The target is a 2Fe-2S ferredoxin-type domain-containing protein.

Target sequence: MARLIITSDDEQQEFELEDNSSIIDPCESAGIPFACTEGVCGTCVIEVLEGQDSLSDFTEEEKDFLGEPEDSIERLACQCRIKDGCVKITF

Starting nanobody sequence: QVQLQESGGGLVQAGGSLRLSCTTSGRTDDIFVLSWFRQAPGEEREFVGAWNARRGNIRYADSVKGRFTISRDNAKNTFYLQMNSLKTEDTAVYYCAALVMSHRNDPGGRELYWGQGTQVTVSS

Predicted complex (target, then binder):
């Protein structure tokens, strides 16, 4: 099982997910907008506060939109899967 | 709040060109992404291209790469879509959208705003 923690200001929501699952559903429940789920529109941008190594690798769509991963704390939520462990994001 | 107004749509022959404009107003400093979408009758809304205001990256849908170009004029708060080599399948209502990300206590601080759309019709 993996844990996803989504924060907005002082509020925090926690989700328990199967390993290697999409984070779209919990992110949408937390209020993150998704104009598309194909990684092309950029509306689902999140910031990763902790646990970047527990998220799937950057997709080509993410690299095209956000830049190279080495200096980025941003991801496109529609492109992410949570591999394991604990991930904390904000939006 | 952010307001968006598209303009520049019209009727054009296949192979022709058209430039769409999206004028933004209101709290434009908080805009994170500006995007173009399009929707043909009876179809779902389709992504066309986007500009990430923070990083400067531009992304295009595969169907328009090499034909469409996104640009902006920050002094005029205007976001452009230059459409070249137009095809009949490019016929749609084109929408500008802005993703605003700002602090929690600001009105409209984490919202996606849409313009009203401008019709583009490409005839053969």
């Amino acid at each position: 099982m993996a844990r996803l923690i989504i924060t907005s200001d002082d509020e925090q929501q926690e989700f328990e997910l199967e390993d290697n699952s999409s984070i779209i559903d919990p992110c949408e429940s937390a209020g993150i907008p998704f104009a598309c789920t194909e990684g092309v529109c950029g509306t689902c941008v999140i910031e990763v506060l902790e646990g970047q190594d527990s998220l799937s690798d950057f997709t080509e769509e993410e690299k095209d939109f956000l830049g190279e991963p080495e200096d980025s704390i941003e991801r496109l939520a529609c492109q992410c899967r949570i591999k394991d462990g604990c991930v904390k994001i904000t939006f | 709040q952010v307001q968006l107004q598209e303009s520049g749509g019209g009727l054009v022959q296949a192979g022709g060109s058209l430039r769409l404009s999206c004028t933004t107003s209101g709290r434009t400093d908080d805009i994170f992404v500006l995007s173009w979408f399009r929707q043909a009758p009876g179809e779902e809304r389709e992504f066309v291209g986007a500009w990430n205001a923070r990083r400067g990256n531009i992304r295009y849908a595969d169907s328009v790469k090499g034909r469409f170009t996104i640009s902006r004029d920050n002094a005029k708060n205007t976001f452009y879509l230059q459409m070249n080599s137009l095809k009949t399948e490019d016929t749609a209502v084109y929408y500008c959208a802005a993703l605003v990300m700002s602090h929690r206590n600001d009105p409209g601080g984490r919202e996606l705003y849409w313009g009203q759309g401008t019709q583009v019709t490409v005839s053969s």

All structures here, and all gains, losses and ties in binding, are computed rather than measured.

The first variant changes the nanobody's arginine 110 to phenylalanine. This CDR3 arginine rests against the target's Phe91. Incorporating the change is predicted to leave affinity about the same. The new ring touches target Val45 as well as Phe91, and binder Gly109 gains a backbone hydrogen bond with Phe91. An aromatic group is a reasonable match for these hydrophobic neighbours, but the added contacts bring no clear benefit, so the starting design remains the running best.

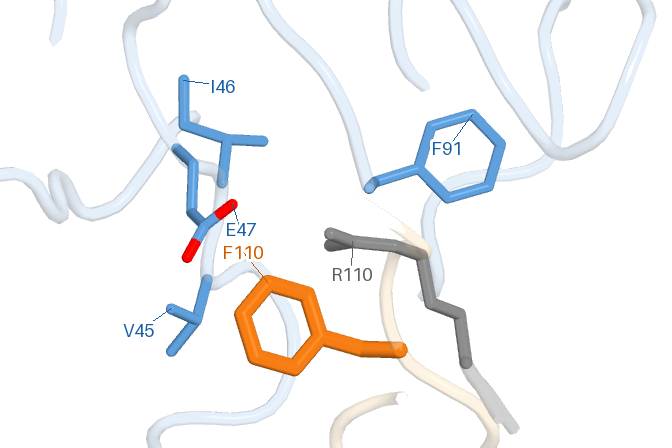
Arginine 110 to phenylalanine near target Val45 and Phe91, with the old binder overlaid on the new pose, the old side chain gray, the new one orange and target residues blue. Here and below, any dashes link polar atoms that lie close in one sampled model; the text counts only contacts that most of the models share.

Next come two CDR2 changes together, asparagine 52 to tyrosine and arginine 59 to glycine. The asparagine touches target Phe65, and the arginine target Val40. It would seem that the pair leaves predicted affinity where it was. Tyr52 still meets Phe65, while Gly59 makes no lasting contact. Either both changes are tolerated or their effects cancel.

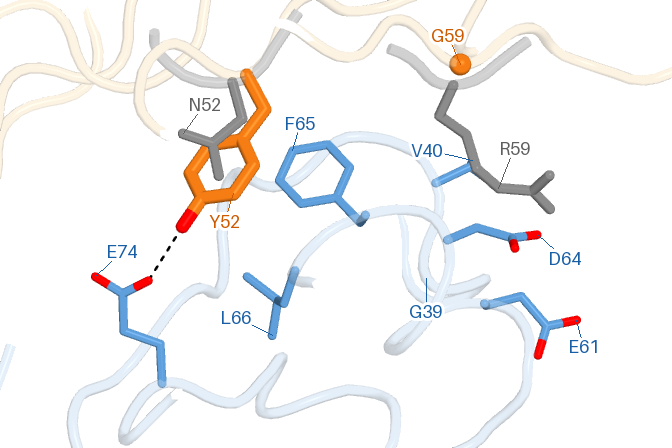
Asparagine 52 to tyrosine and arginine 59 to glycine, beside target Val40, Asp64 and Phe65.

In CDR3, glycine 109 to arginine replaces a residue with no stable hold on the target. Basically, this pushes modelled binding upward. Arg109 lies against target Phe91, and its binder neighbour Arg110 now forms salt bridges with target Glu47 and Glu74. The gain may come from the long side chain covering the ring, from a repositioned loop, or both. This variant becomes the running best.

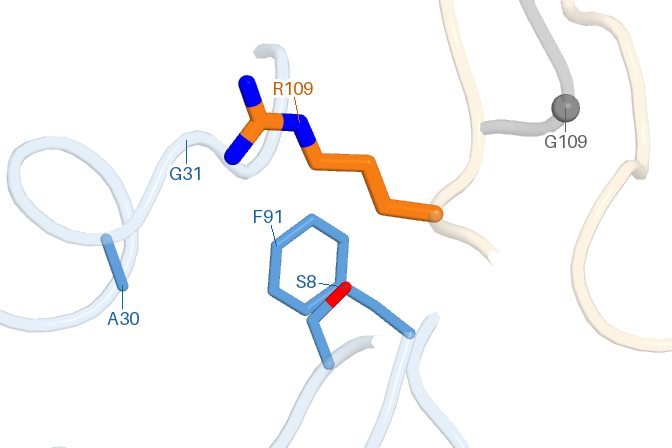
Glycine 109 to arginine near target Ser8, Ala30 and Phe91, with the old binder overlaid on the new pose.

On that background, the next change is arginine 59 to leucine. The arginine now touches target Val40 and Phe65, hydrogen-bonds to the Glu61 backbone and forms a salt bridge with Asp64. Incorporating leucine is not expected to alter affinity. Leu59 keeps only the Phe65 contact, which suggests that the arginine's polar interactions are worth little overall, as often happens where water competes for them.

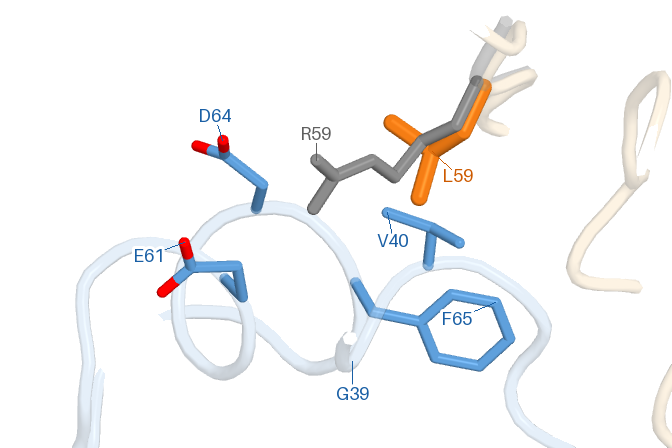
Arginine 59 to leucine, with target Val40, Glu61, Asp64 and Phe65.

Another variant pairs leucine 99 to glycine with arginine 109 to serine. These CDR3 residues contact target Thr43 and Phe91, respectively. Computed affinity seems to stay where it was. Gly99 loses its contact and Ser109 only grazes Phe91, but binder Arg110 gains a hydrogen bond to the target's Val45 backbone, and binder Leu112 reaches target Ala35. Those adjustments may offset the losses. The running best keeps Leu99 and Arg109.

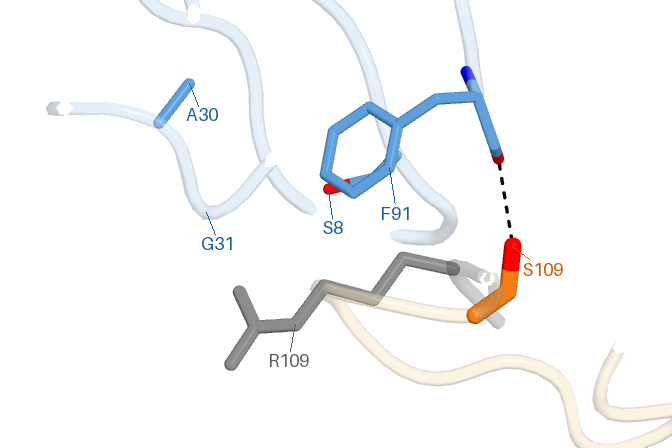
Arginine 109 to serine, with target Ser8, Ala30 and Phe91.

In CDR1, phenylalanine 32 to isoleucine replaces a ring that leans on target Val45. Basically, predicted binding goes nowhere. The shorter, branched Ile32 has no persistent target contact, so the ring appears dispensable in this setting. Phe32 is nonetheless retained.

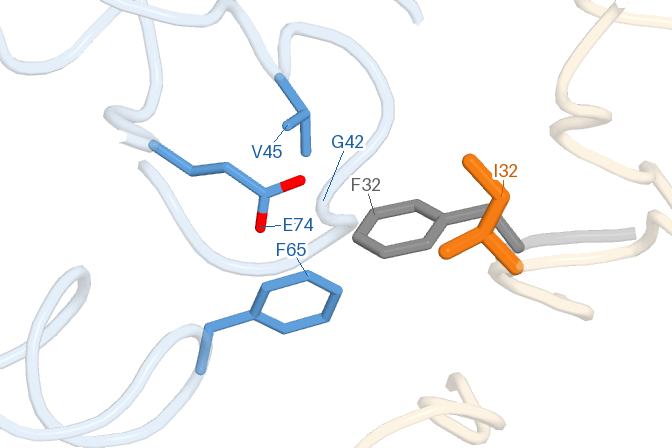
Phenylalanine 32 to isoleucine, near target Gly42, Val45 and Phe65.

Arginine 55 to glutamate reverses the charge of a CDR2 residue that touches target Leu66 and hydrogen-bonds to its backbone. Incorporating it is predicted to reduce affinity. Glu55 still touches Leu66 but loses the hydrogen bond, and binder Arg110 loses its salt bridges, although other contacts appear. Glutamate cannot donate a hydrogen bond to a backbone carbonyl, and its charge probably sits poorly against this acidic target.

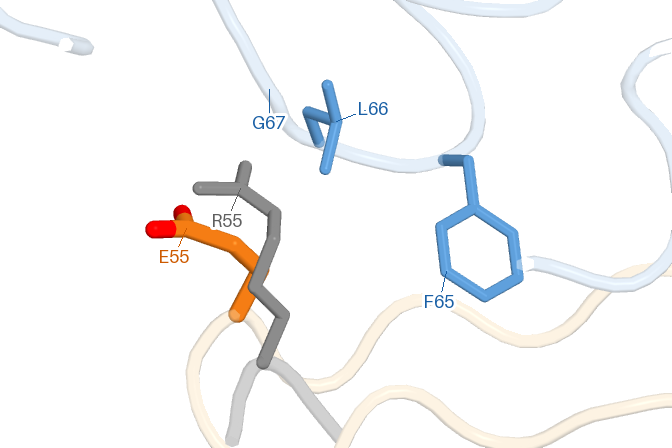
Arginine 55 to glutamate, alongside target Phe65, Leu66 and Gly67.

Arginine 59 to tyrosine swaps out the side chain that reaches target Val40, Glu61, Asp64 and Phe65. It would seem that this leaves modelled affinity about level. Tyr59 lies against Val40 and Phe65, and the whole pose shifts, trading some contacts for others. As with leucine, giving up the charge here appears to cost little.

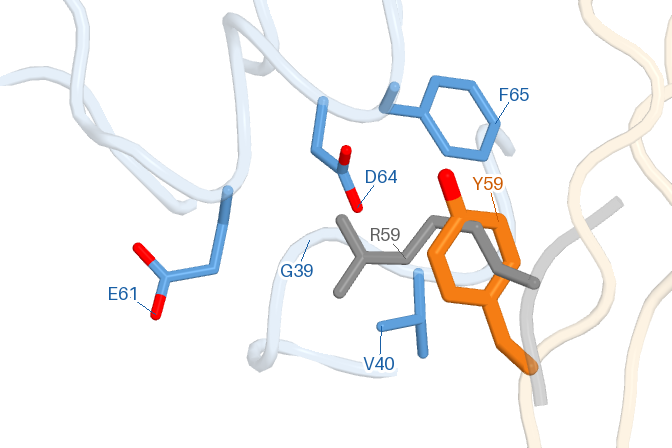
Arginine 59 to tyrosine, among target Val40, Glu61, Asp64 and Phe65.

Also in CDR2, arginine 54 to asparagine changes a residue that forms a salt bridge with target Glu74. Basically, this moves computed binding neither up nor down. Asn54 hardly reaches Glu74, while binder Asn57 picks up a hydrogen bond to the target's Phe65 backbone. The bridge may be weak or easily compensated for. Arg54 stays in the running best.

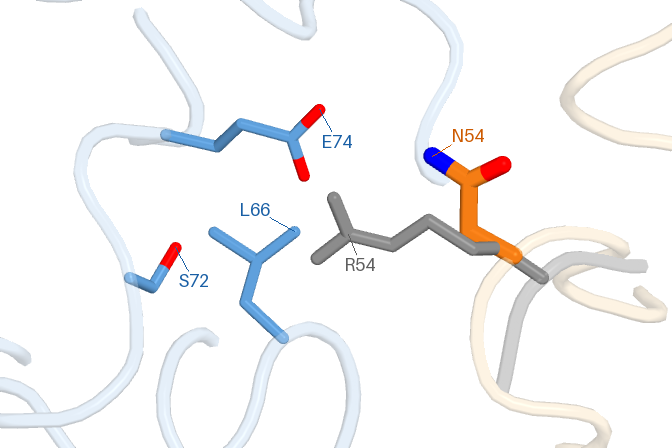
Arginine 54 to asparagine, with target Leu66, Ser72 and Glu74.

Back in CDR3, the next change is arginine 110 to asparagine. In the running best, this arginine touches target Val45 and pairs with Glu47 and Glu74. Incorporating asparagine is predicted to boost affinity greatly. Asn110 gives up the salt bridges, hydrogen-bonds to the Val45 backbone and sits against target Phe91. A likely explanation is that a short amide fits between that backbone and the ring without the cost of pinning down a long, charged side chain. The running best now carries both Arg109 and Asn110.

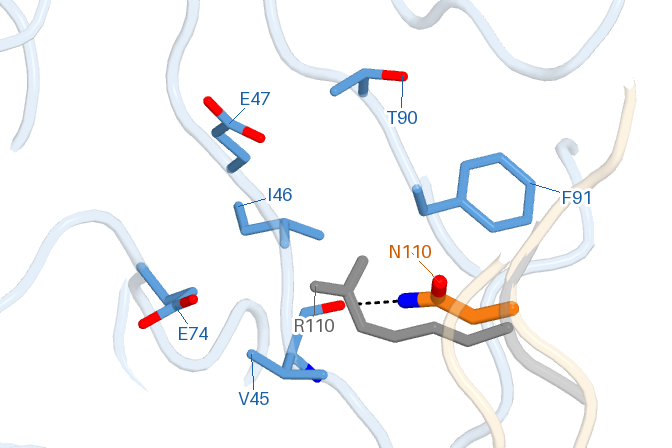
Arginine 110 to asparagine, with target Val45, Glu47, Glu74 and Phe91.

Leucine 99 to tyrosine alters the CDR3 residue resting on target Thr43. It would seem that this leaves predicted affinity far lower. Tyr99 touches target Pro33, Thr43 and Val45 and even hydrogen-bonds to the Val45 backbone, so the contacts alone don't explain the drop. The larger ring may crowd the region where binder Asn110 sits. Leu99 is kept.

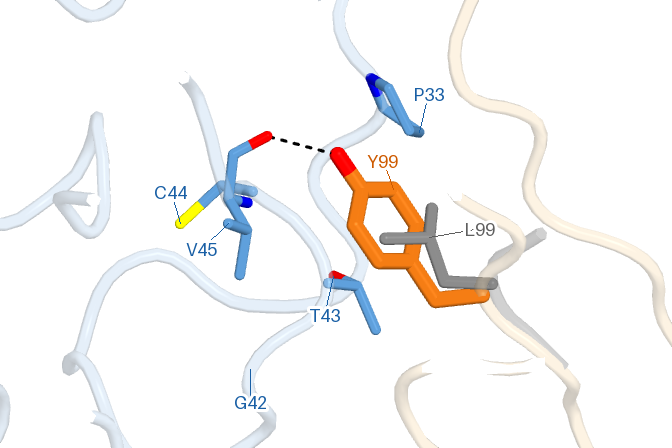
Leucine 99 to tyrosine, near target Pro33, Thr43 and Val45.

Arginine 109 to tyrosine puts a ring in place of the side chain lying on target Phe91. Basically, this pushes modelled binding sharply downward. Tyr109 still meets Phe91, while binder Arg55 loses a hydrogen bond to the target's Phe65 backbone. Touching Phe91 is apparently not enough, and arginine's flexibility and charge may suit this spot better than a rigid ring. Serine was tolerated in the earlier paired change, so shape could matter more than charge.

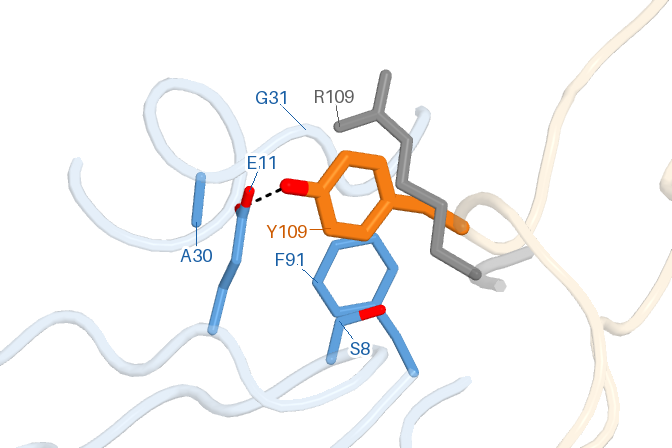
Arginine 109 to tyrosine, with target Ser8, Glu11, Ala30 and Phe91.

Next door, asparagine 110 to tryptophan replaces the amide that bonds to the target's Val45 backbone and touches Phe91. Incorporating tryptophan is expected to reduce affinity substantially. Trp110 leans on Val45 but keeps neither interaction, and the backbone of binder Gly108 loses a hydrogen bond to target Asp9. The bulky indole probably unsettles the loop, consistent with asparagine also outdoing the larger arginine here.

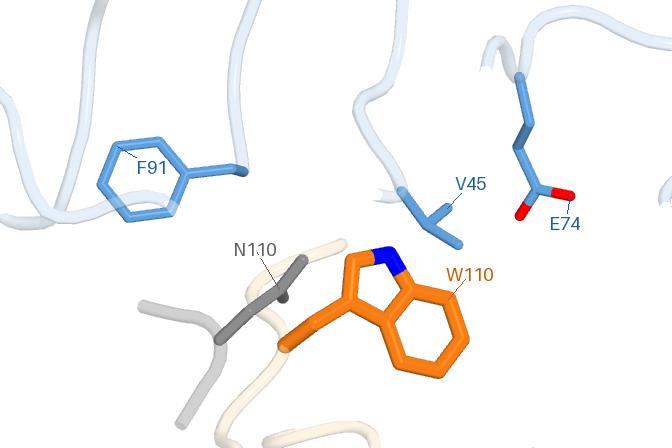
Asparagine 110 to tryptophan, beside target Val45, Glu74 and Phe91.

Phenylalanine 32 to isoleucine comes up again, now with Asn110 in place and the ring touching both Val45 and Phe65 of the target. It would seem that the change leaves computed affinity lower. Ile32 again has no lasting contact, and this time binder Asn110 also loses its hydrogen bond to Val45. The ring may help support that bond, which would explain why the same change was harmless earlier.

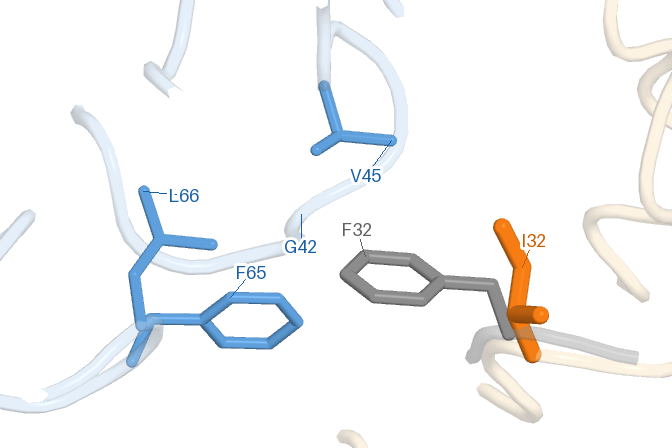
Phenylalanine 32 to isoleucine, with target Val45, Phe65 and Leu66.

A CDR2 variant combines asparagine 52 to glycine with asparagine 57 to arginine. Asn52 touches target Phe65 and bonds to its backbone, while Asn57 bonds to the backbone of target Asp64. Basically, the pair takes predicted binding nowhere. Gly52 only brushes Phe65, Arg57 forms a salt bridge with Asp64, and binder Phe32 and Arg54 gain contact with target Leu66. Gains and losses plausibly balance, and both asparagines stay.

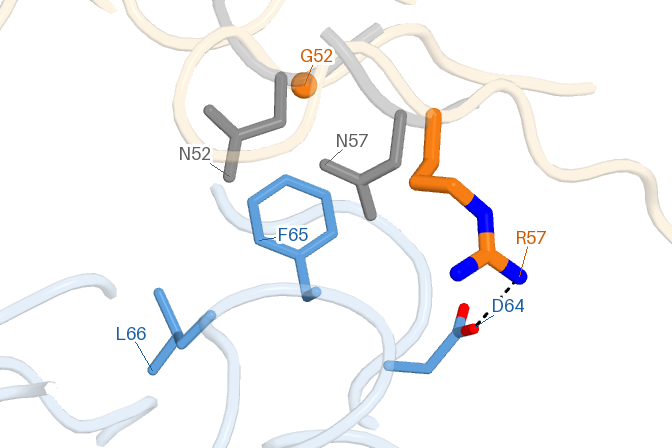
Asparagine 52 to glycine and asparagine 57 to arginine, along target Asp64, Phe65 and Leu66.

In the same loop, arginine 55 to asparagine comes with arginine 59 to methionine. Arg55 bonds to the target's Phe65 backbone and touches Leu66 and Gly67, whereas Arg59 now only skims the target. Incorporating both changes is predicted to boost affinity. Asn55 hydrogen-bonds to the backbones of Phe65 and Leu66, and Met59 settles against target Asp64 and Phe65. A compact amide and a flexible nonpolar chain may fit this target loop more closely, though neither change can be credited alone. Both are carried forward.

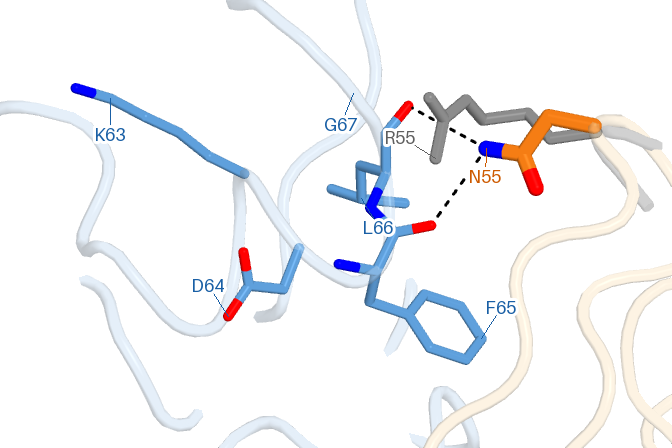
Arginine 55 to asparagine, beside target Phe65, Leu66 and Gly67.

That variant is the best overall, differing from the start by Asn55, Met59, Arg109 and Asn110. Its predicted binding is far better than the starting design's, and its interface is modelled with confidence.

Final nanobody sequence: QVQLQESGGGLVQAGGSLRLSCTTSGRTDDIFVLSWFRQAPGEEREFVGAWNARNGNIMYADSVKGRFTISRDNAKNTFYLQMNSLKTEDTAVYYCAALVMSHRNDPGRNELYWGQGTQVTVSS

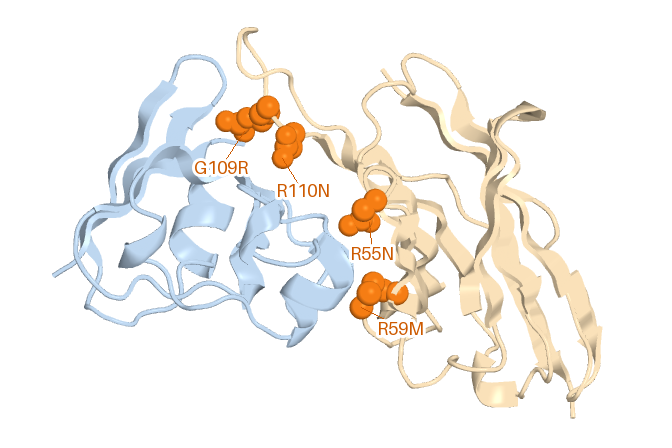
The whole final complex, with the target pale blue, the binder pale orange and side chains that differ from the start as orange spheres.

Against this target, the predictions favor short polar side chains that reach its backbone, surrounded by well-fitted hydrophobic contacts. The clearest case is binder Asn110, at target Val45 and Phe91. It does best alongside an aromatic Phe32, a modestly sized Leu99 and a flexible Arg109, which in the final model touches target Phe91, hydrogen-bonds to Ser8 and the Ala30 backbone, and pairs with Asp9.

In CDR2, the favored design lines the target's backbone from Asp64 to Leu66 with binder asparagines 52, 55 and 57, and has methionine at the tolerant position 59. Framework Phe37, Phe47 and Trp114 cover the target's Ala35, Val40 and Cys41, though no variant tests them.

The predictions argue against glutamate at binder position 55, tyrosine at 99 or 109, tryptophan at 110, and losing the Phe32 ring once Asn110 is present. They also give little reason to chase salt bridges just because the target is acidic, since those made by binder positions 54, 59 and 110 can each be given up with no predicted loss.